# Fitting an antibody to a UPF0102 protein

The surface this antibody covers spans helices, strands and loops, and it mixes exposed aromatic rings with charged side chains. It belongs to the UPF0102 protein SAMN02745136_00278, from Bacillota.

Target sequence: MYNKRTIGSEKEQKAAAYLTSAGYRILAANFFTRSGEIDLIAREGEVLVFIEVKYRKDLQSGSPLEAVDSRKIRNICKAARYYMYINHIPEDTPCRFDAVGIVEEEITLIRNAFDAQF

Starting antibody Fv: VH: EVQLVQSGAEVKKPGESLKISCKGSGYDFPAYDIGWVRQMPGKGLEWMGDIHIYFGDTTYSEKFKVQVTISADKSISTAYLQWSSLKASDTAMYYCARPIQLTSVDPEDDVEYWGQGTLVTVSS VL: DIVMTQTPLSLSVTPGQPASISCRSSQSVFERNGDSQLHWYLQKPGQSPQLLIYKASNRASGVPDRFSGSGSGTDFTLKISRVEAEDVGVYYCSQDGRFTFTFGQGTKVEIK

Structure prediction before any mutation:
Amino acid sequence: MYNKRTIGSEKEQKAAAYLTSAGYRILAANFFTRSGEIDLIAREGEVLVFIEVKYRKDLQSGSPLEAVDSRKIRNICKAARYYMYINHIPEDTPCRFDAVGIVEEEITLIRNAFDAQF
Amino acid sequence: EVQLVQSGAEVKKPGESLKISCKGSGYDFPAYDIGWVRQMPGKGLEWMGDIHIYFGDTTYSEKFKVQVTISADKSISTAYLQWSSLKASDTAMYYCARPIQLTSVDPEDDVEYWGQGTLVTVSS
Amino acid sequence: DIVMTQTPLSLSVTPGQPASISCRSSQSVFERNGDSQLHWYLQKPGQSPQLLIYKASNRASGVPDRFSGSGSGTDFTLKISRVEAEDVGVYYCSQDGRFTFTFGQGTKVEIK
Repeated sequence: MYNKRTIGSEKEQKAAAYLTSAGYRILAANFFTRSGEIDLIAREGEVLVFIEVKYRKDLQSGSPLEAVDSRKIRNICKAARYYMYINHIPEDTPCRFDAVGIVEEEITLIRNAFDAQF
Repeated sequence: EVQLVQSGAEVKKPGESLKISCKGSGYDFPAYDIGWVRQMPGKGLEWMGDIHIYFGDTTYSEKFKVQVTISADKSISTAYLQWSSLKASDTAMYYCARPIQLTSVDPEDDVEYWGQGTLVTVSS
Repeated sequence: DIVMTQTPLSLSVTPGQPASISCRSSQSVFERNGDSQLHWYLQKPGQSPQLLIYKASNRASGVPDRFSGSGSGTDFTLKISRVEAEDVGVYYCSQDGRFTFTFGQGTKVEIK
């Protein structure tokens, strides 16, 4: 159960509801640091999952996940390390980076959307 | 239990350097930011800047950006505020604070702590 | 930078009467998850400042329920329903942006 600080945008709330129905347990939303931000943090079984949520009005030229560049990935990974540190999560915990694309009301989950860059 | 203990009062002359300290105890020092606040005699509070201890990143108020240096030593749980050349206008009370940590799920992070203050007097 | 303007700068209040302090920002206060990053502090005479209200309306630990905060965007208010002698001091609002932190000028509250 996430604390009251995890209230996110409507899009992130939709993604969280979708992920919950898909068996994820949401831990936090909008985890903010000075180095980066993580839209959703969850567990799927034993795996700690860091989730980027992308919204598009339509997908004429590509998927919502097309634009996650290496700077964004590095910043997400830094924020993930900090999250694990402050929450006393072991460094050897299985981790994964997923993405949720939202096009109008259609939601697409991509597991292992990008690799860690620590 | 959580304490921020600042170094003692200082009496200095213009042009001298100074480094004052803020030692954190009773908590995981790298997990939290430390901020510095100036209060000139009879005046209000002014945020000077802060340091994200875990990453070592500093952020400064534009007013103080070139006037002071903020740093920390994780190994001794201590943050610092430093001047290379003091001016009489630097005479003030200086507070350190561990601000509320709005990014954590730990309820104990909903509490803010302040040091007792360090009075710095700069006069000829 | 965001300028935080408090009104009034000074209040003289009869014990048991209400008090209200306004804080206005030069631009919208940063919001995260719908929460305005606007805080209130009290500095009692001779003491370090203490957090009173965070995220516009949440009382910090140990703060009596006679203190309440409200507002959004650029206009925020701190209310004390019944002022007591221990409430004297200087009240500051602050905004906590992504890269900036700014205090208002302060409002001195005295007992009449």

Every structure and binding effect described here is inferred by computation, and none has been measured. The prefixes H: and L: mark the antibody's heavy and light chains, while target residues have no prefix. Numbering runs sequentially along each chain. Each design is made from and compared with the current lead, the best design so far, beginning with the starting Fv.

## 1. L:Y54W and L:R98S

L:Y54, in the framework, has no steady contact with the target. L:R98, in CDR-L3, rests against F32 and forms a salt bridge with E37. What happens when they become tryptophan and serine, respectively?

Prediction: The pair is predicted to be harmless, with no gain, so the current lead stays. Neither new residue keeps in contact with the target, which suggests that the arginine's contacts are dispensable here.

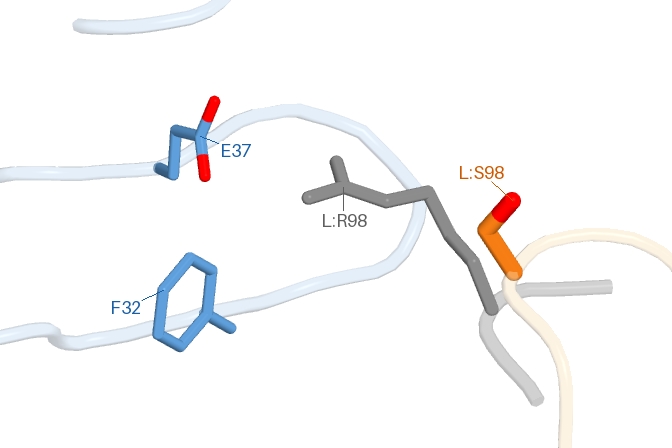
L:R98S beside F32 and E37, with the old side chain in gray, the new one in orange and target residues in blue. In every panel, a dashed line is a polar contact in that particular model; some don't hold up in repeat predictions, and the text doesn't count them.

## 2. H:F55Y

In CDR-H2, H:F55 lies against the helical residues K78 and Y82. Does adding a hydroxyl to its ring matter?

Prediction: The design comes out about level and is not carried forward. Tyrosine keeps both contacts and adds a hydrogen bond to the K78 backbone. That bond may only repay the cost of taking the hydroxyl out of water.

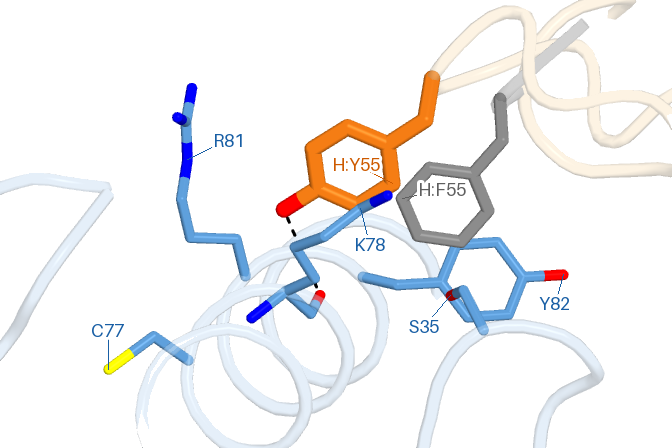
H:F55Y with target residues S35, K78, R81 and Y82.

## 3. L:R98L

Can leucine, which is hydrophobic and uncharged, stand in for the arginine that meets F32 and E37?

Prediction: The substitution is computed to be neutral, and the arginine stays. Leucine loses both contacts and only grazes T33 and R34. As in design 1, the salt bridge seems to add little, as is common for charge pairs that compete with water.

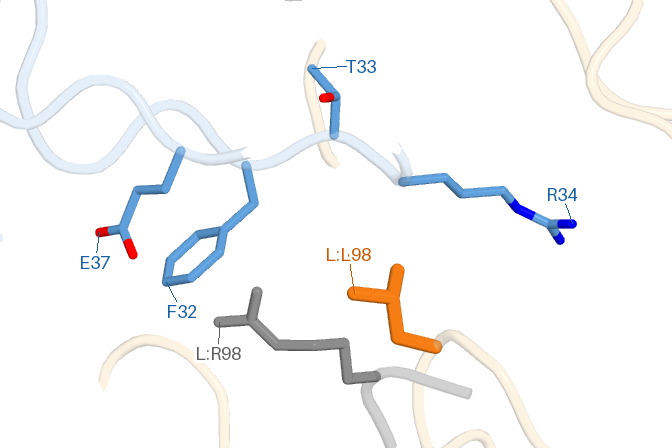
L:R98L with target residues F32, T33, R34 and E37.

## 4. H:T103K

H:T103, in CDR-H3, sits against F31 and F32. How does a long, positively charged lysine fare in its place?

Prediction: Predicted binding is about the same, leaving the current lead in place. Lysine lies against Y82 and I86 instead, so it may be trading one hydrophobic contact surface for another of similar value.

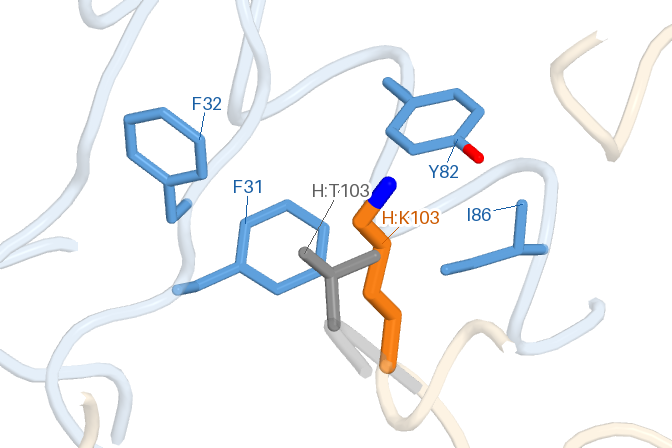
H:T103K with target residues F31, F32, Y82 and I86.

## 5. H:D106S and L:R32L

H:D106, in CDR-H3, has no lasting partner on the target, while L:R32, in CDR-L1, touches F32. What follows from removing both charges?

Prediction: Together the substitutions are predicted to improve binding, and this design becomes the current lead. H:S106 has no steady contact either, but L:L32 fits against both N30 and F32. Elsewhere, H:V105 now meets F31 and I86, and L:R98 hydrogen bonds to the T33 backbone. Leucine may suit the aromatic surface better, or serine may let CDR-H3 settle closer. Their shares cannot be separated.

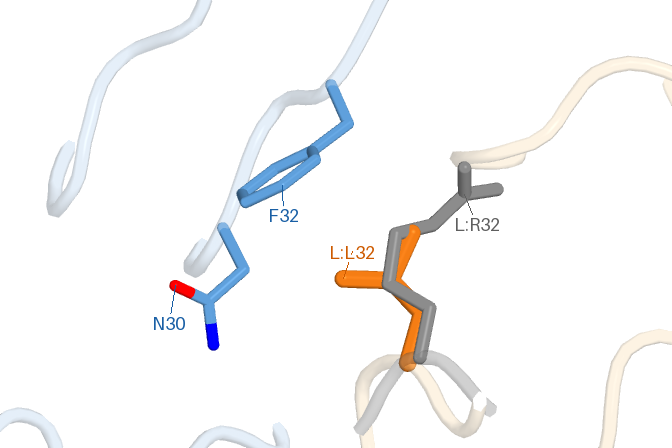
L:R32L with target residues N30 and F32.

## 6. H:H52N and H:Y54F

Both of these CDR-H2 residues touch Y82, and H:Y54 also lies against Y85. What is the effect of shrinking the histidine to asparagine and removing the tyrosine's hydroxyl?

Prediction: The pair comes out roughly even in the prediction, and neither substitution is kept. H:N52 leaves Y82 and only brushes S35, while H:F54 covers R81, Y82 and Y85. Both changes could be neutral, or a loss at one could offset a gain at the other.

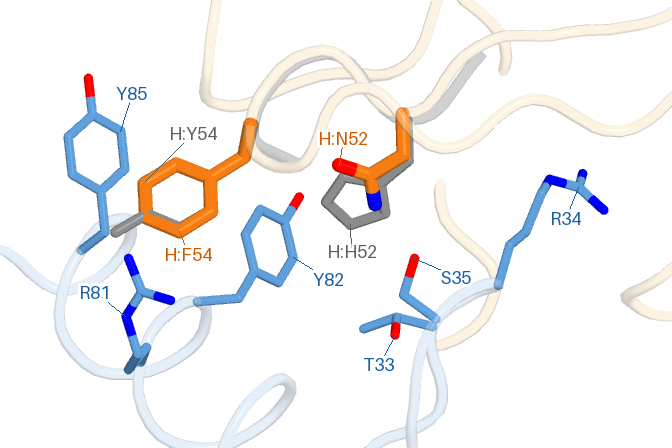
H:H52N and H:Y54F with target residues including S35, R81, Y82 and Y85.

## 7. L:F101S

L:F101, in CDR-L3, makes no steady contact with the target. Does a small polar side chain here make a difference?

Prediction: Serine is computed to be favorable and joins the current lead. It hydrogen bonds to R34, as the backbones of L:G97 and L:T100 now do. R34 gives up salt bridges to H:D33 and L:D96, and the bond from L:R98 to the T33 backbone is lost. Removing the ring probably lets R34 settle among the oxygen atoms of CDR-L3.

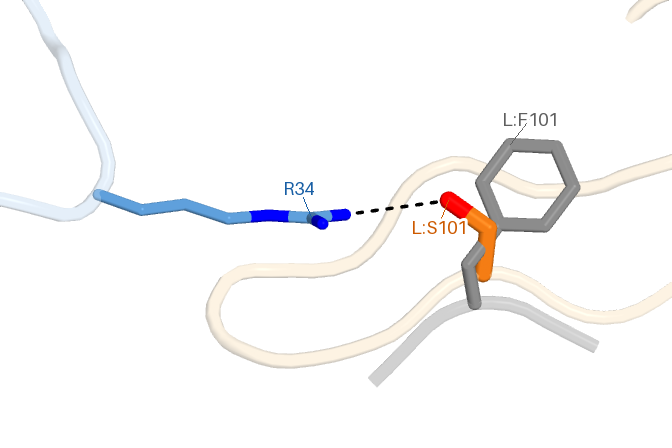
L:F101S with target residue R34.

## 8. L:L32Y

In the current lead, L:L32 leans on F32. How does tyrosine compare as a partner for that ring?

Prediction: This design comes out behind in the prediction, so leucine stays. Tyrosine touches N30 and F32 and hydrogen bonds to their backbones, but the antibody shifts on the target. H:V105 leaves F31, while H:T103 and L:N33 lose their bonds to the backbones of N30 and A29, respectively. The larger side chain appears to make its contacts at the expense of the wider fit.

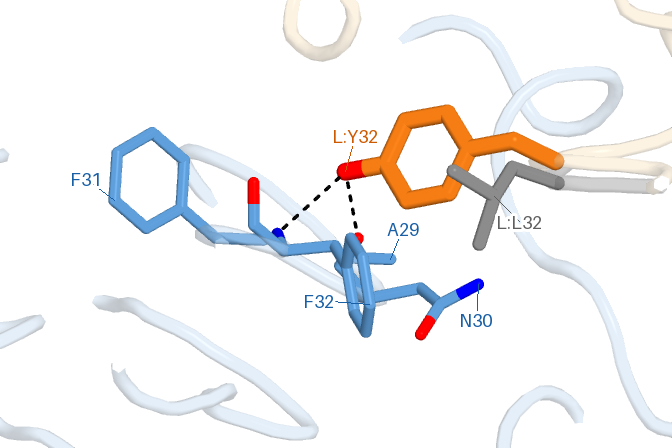
L:L32Y with target residues A29, N30, F31 and F32.

## 9. H:Y54F and L:F99K

H:Y54 lies across R81, Y82 and Y85, and L:F99, in CDR-L3, only just reaches R34. What if the first loses its hydroxyl while the second becomes lysine?

Prediction: The combination is predicted to be helpful, and both substitutions enter the current lead. H:F54 has the same partners as the tyrosine, and L:K99 likewise only skims R34, so the contacts do not explain the gain. Because H:Y54F also comes paired in design 6, neither substitution can take the credit alone.

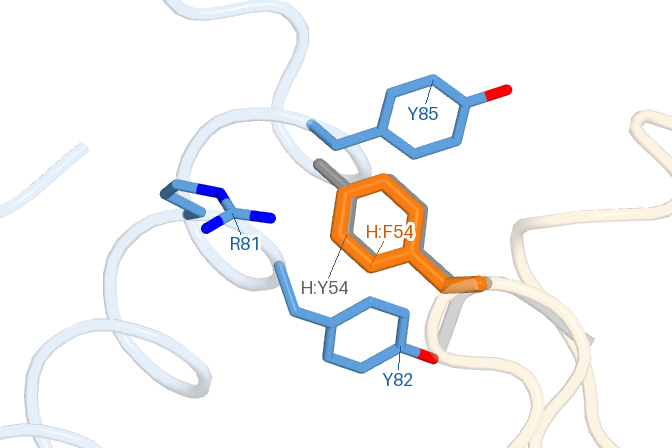
H:Y54F with target residues R81, Y82 and Y85.

## 10. H:S104G

H:S104, in CDR-H3, has no regular contact with the target. What does the backbone freedom of glycine do here?

Prediction: The computed result is little changed, and serine is retained. Glycine has no steady contact either, and neighboring H:T103 loses its hydrogen bonds to the backbones of N30 and F32. Those bonds may contribute little on balance.

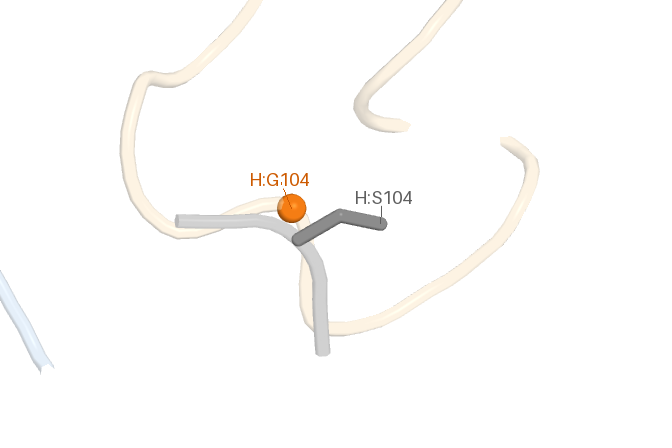
H:S104G, with no target residue near enough to be drawn.

## 11. H:F55Y and L:E31W

H:F55 now touches S35, K78 and Y82, while L:E31, in CDR-L1, has no steady partner on the target. How does the interface respond to tyrosine at the first position and tryptophan at the second?

Prediction: The pair is predicted to impair binding severely and is set aside. H:Y55 keeps the old contacts and hydrogen bonds to the backbones of K78 and A79, and L:W31 reaches F32. The antibody shifts, bringing H:A31 against Y85 and L:N33 against F32. Meanwhile H:L102 leaves F32, H:V105 leaves F31, and H:T103 loses its bond to the N30 backbone. Since H:F55Y alone is neutral in design 2, the bulky tryptophan is the likelier cause, although that comparison uses an earlier lead.

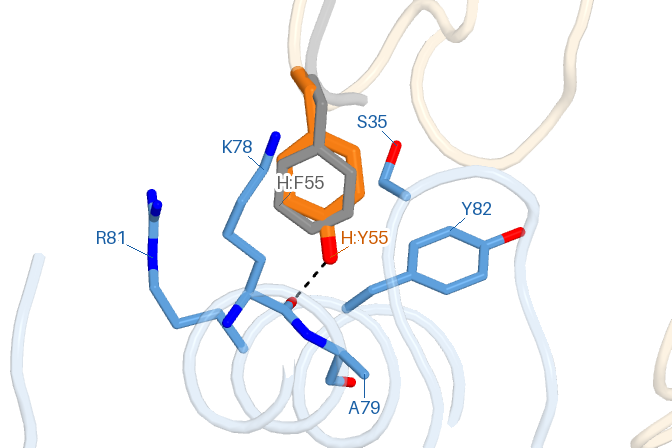
H:F55Y with target residues S35, K78, A79, R81 and Y82.

## 12. H:V105S

H:V105, in CDR-H3, nestles against the hydrophobic F31 and I86. What happens with a smaller, polar serine?

Prediction: The substitution is predicted to be harmless but no help, so valine remains. Serine loses F31 and scarcely reaches I86, which suggests that these contacts are not a main support of the interface.

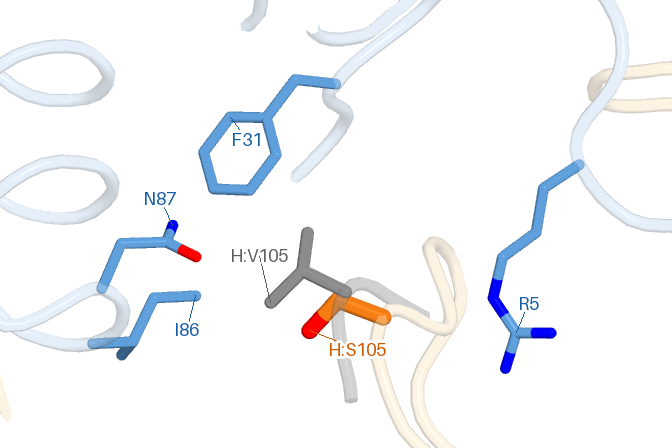
H:V105S with target residues R5, F31, I86 and N87.

## 13. H:F55L

The ring of H:F55 meets S35, K78 and Y82. How does a smaller, branched hydrophobic side chain compare?

Prediction: Leucine comes out ahead in the prediction, making this design the current lead. H:L55 keeps only the K78 contact, and nearby H:H52 gains one with T33. H:T103 loses its bond to the N30 backbone, and H:V105 parts from F31. The contacts offer no clear explanation, though leucine may let CDR-H2 sit more comfortably than either phenylalanine or tyrosine does.

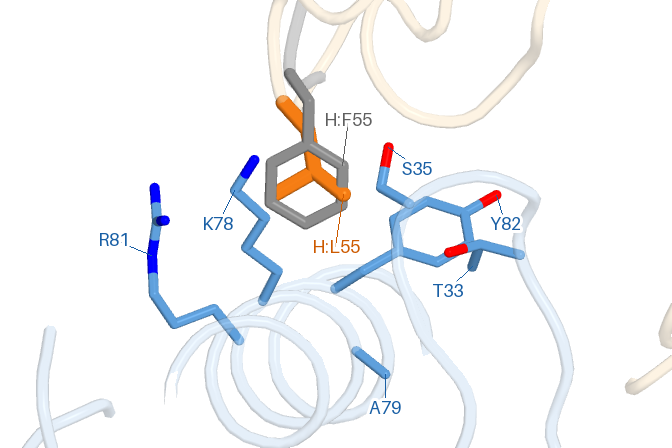
H:F55L with target residues including T33, S35, K78 and Y82.

## 14. H:F54D

H:F54 touches the positively charged R81 as well as Y82 and Y85. What does a negatively charged aspartate do among them?

Prediction: Aspartate is computed to be strongly unfavorable, and phenylalanine stays. The antibody can no longer be placed reliably on the target, so no new contacts can be described. A short, charged side chain probably cannot replace the broad surface that tyrosine or phenylalanine offers this helix.

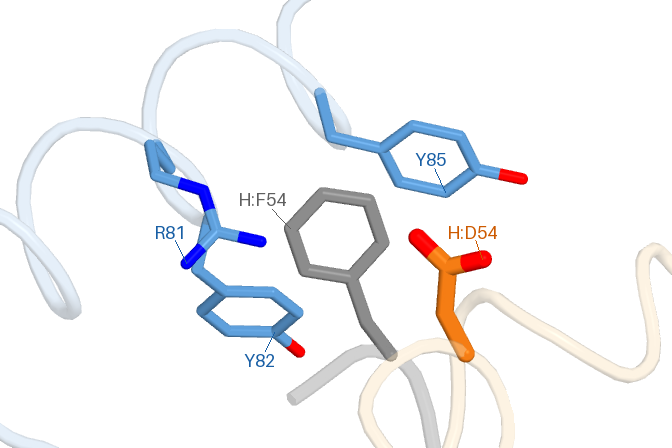
H:F54D laid onto the current lead's pose, with target residues R81, Y82 and Y85.

## What the predictions favor

Design 13 is the best overall and comes out far ahead of the start in the prediction. It carries H:Y54F, H:F55L, H:D106S, L:R32L, L:F99K and L:F101S, and its interface is modelled with confidence.

Final sequence: VH: EVQLVQSGAEVKKPGESLKISCKGSGYDFPAYDIGWVRQMPGKGLEWMGDIHIFLGDTTYSEKFKVQVTISADKSISTAYLQWSSLKASDTAMYYCARPIQLTSVSPEDDVEYWGQGTLVTVSS VL: DIVMTQTPLSLSVTPGQPASISCRSSQSVFELNGDSQLHWYLQKPGQSPQLLIYKASNRASGVPDRFSGSGSGTDFTLKISRVEAEDVGVYYCSQDGRKTSTFGQGTKVEIK

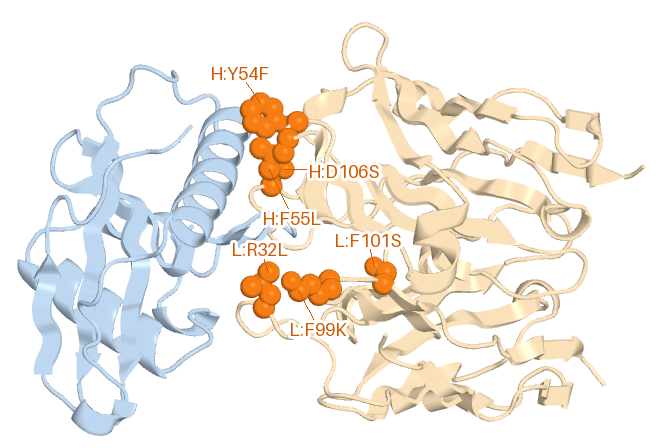
The whole final complex, with the target in pale blue, the antibody in pale orange and the side chains that differ from the start as orange spheres.

On the target's helical face, the predictions favor an aromatic ring at H:54, lying across R81, Y82 and Y85. Next to it, they prefer leucine to a ring at H:55, against K78. Polar groups surround this pair: H:D28 hydrogen bonds to Y85, H:Q101 and the H:A31 backbone bond to Y82, and H:D57 forms a salt bridge with K78. No substitution tests these supporting contacts.

Around F32, the modelled interface is largely hydrophobic, with H:L102, L:F30 and L:L32 against the ring, and leucine is favored over tyrosine at L:32. For R34, the predictions favor a small hydrogen-bonding side chain at L:101, accompanied by the CDR-L3 backbone and a salt bridge from H:D50. L:98, H:103 and H:105 touch the target but tolerate the replacements tried.

The predictions argue against aspartate at H:54 and against large aromatic side chains at L:32 and probably L:31, where new local contacts come with a shift of the whole antibody and weaker predicted binding.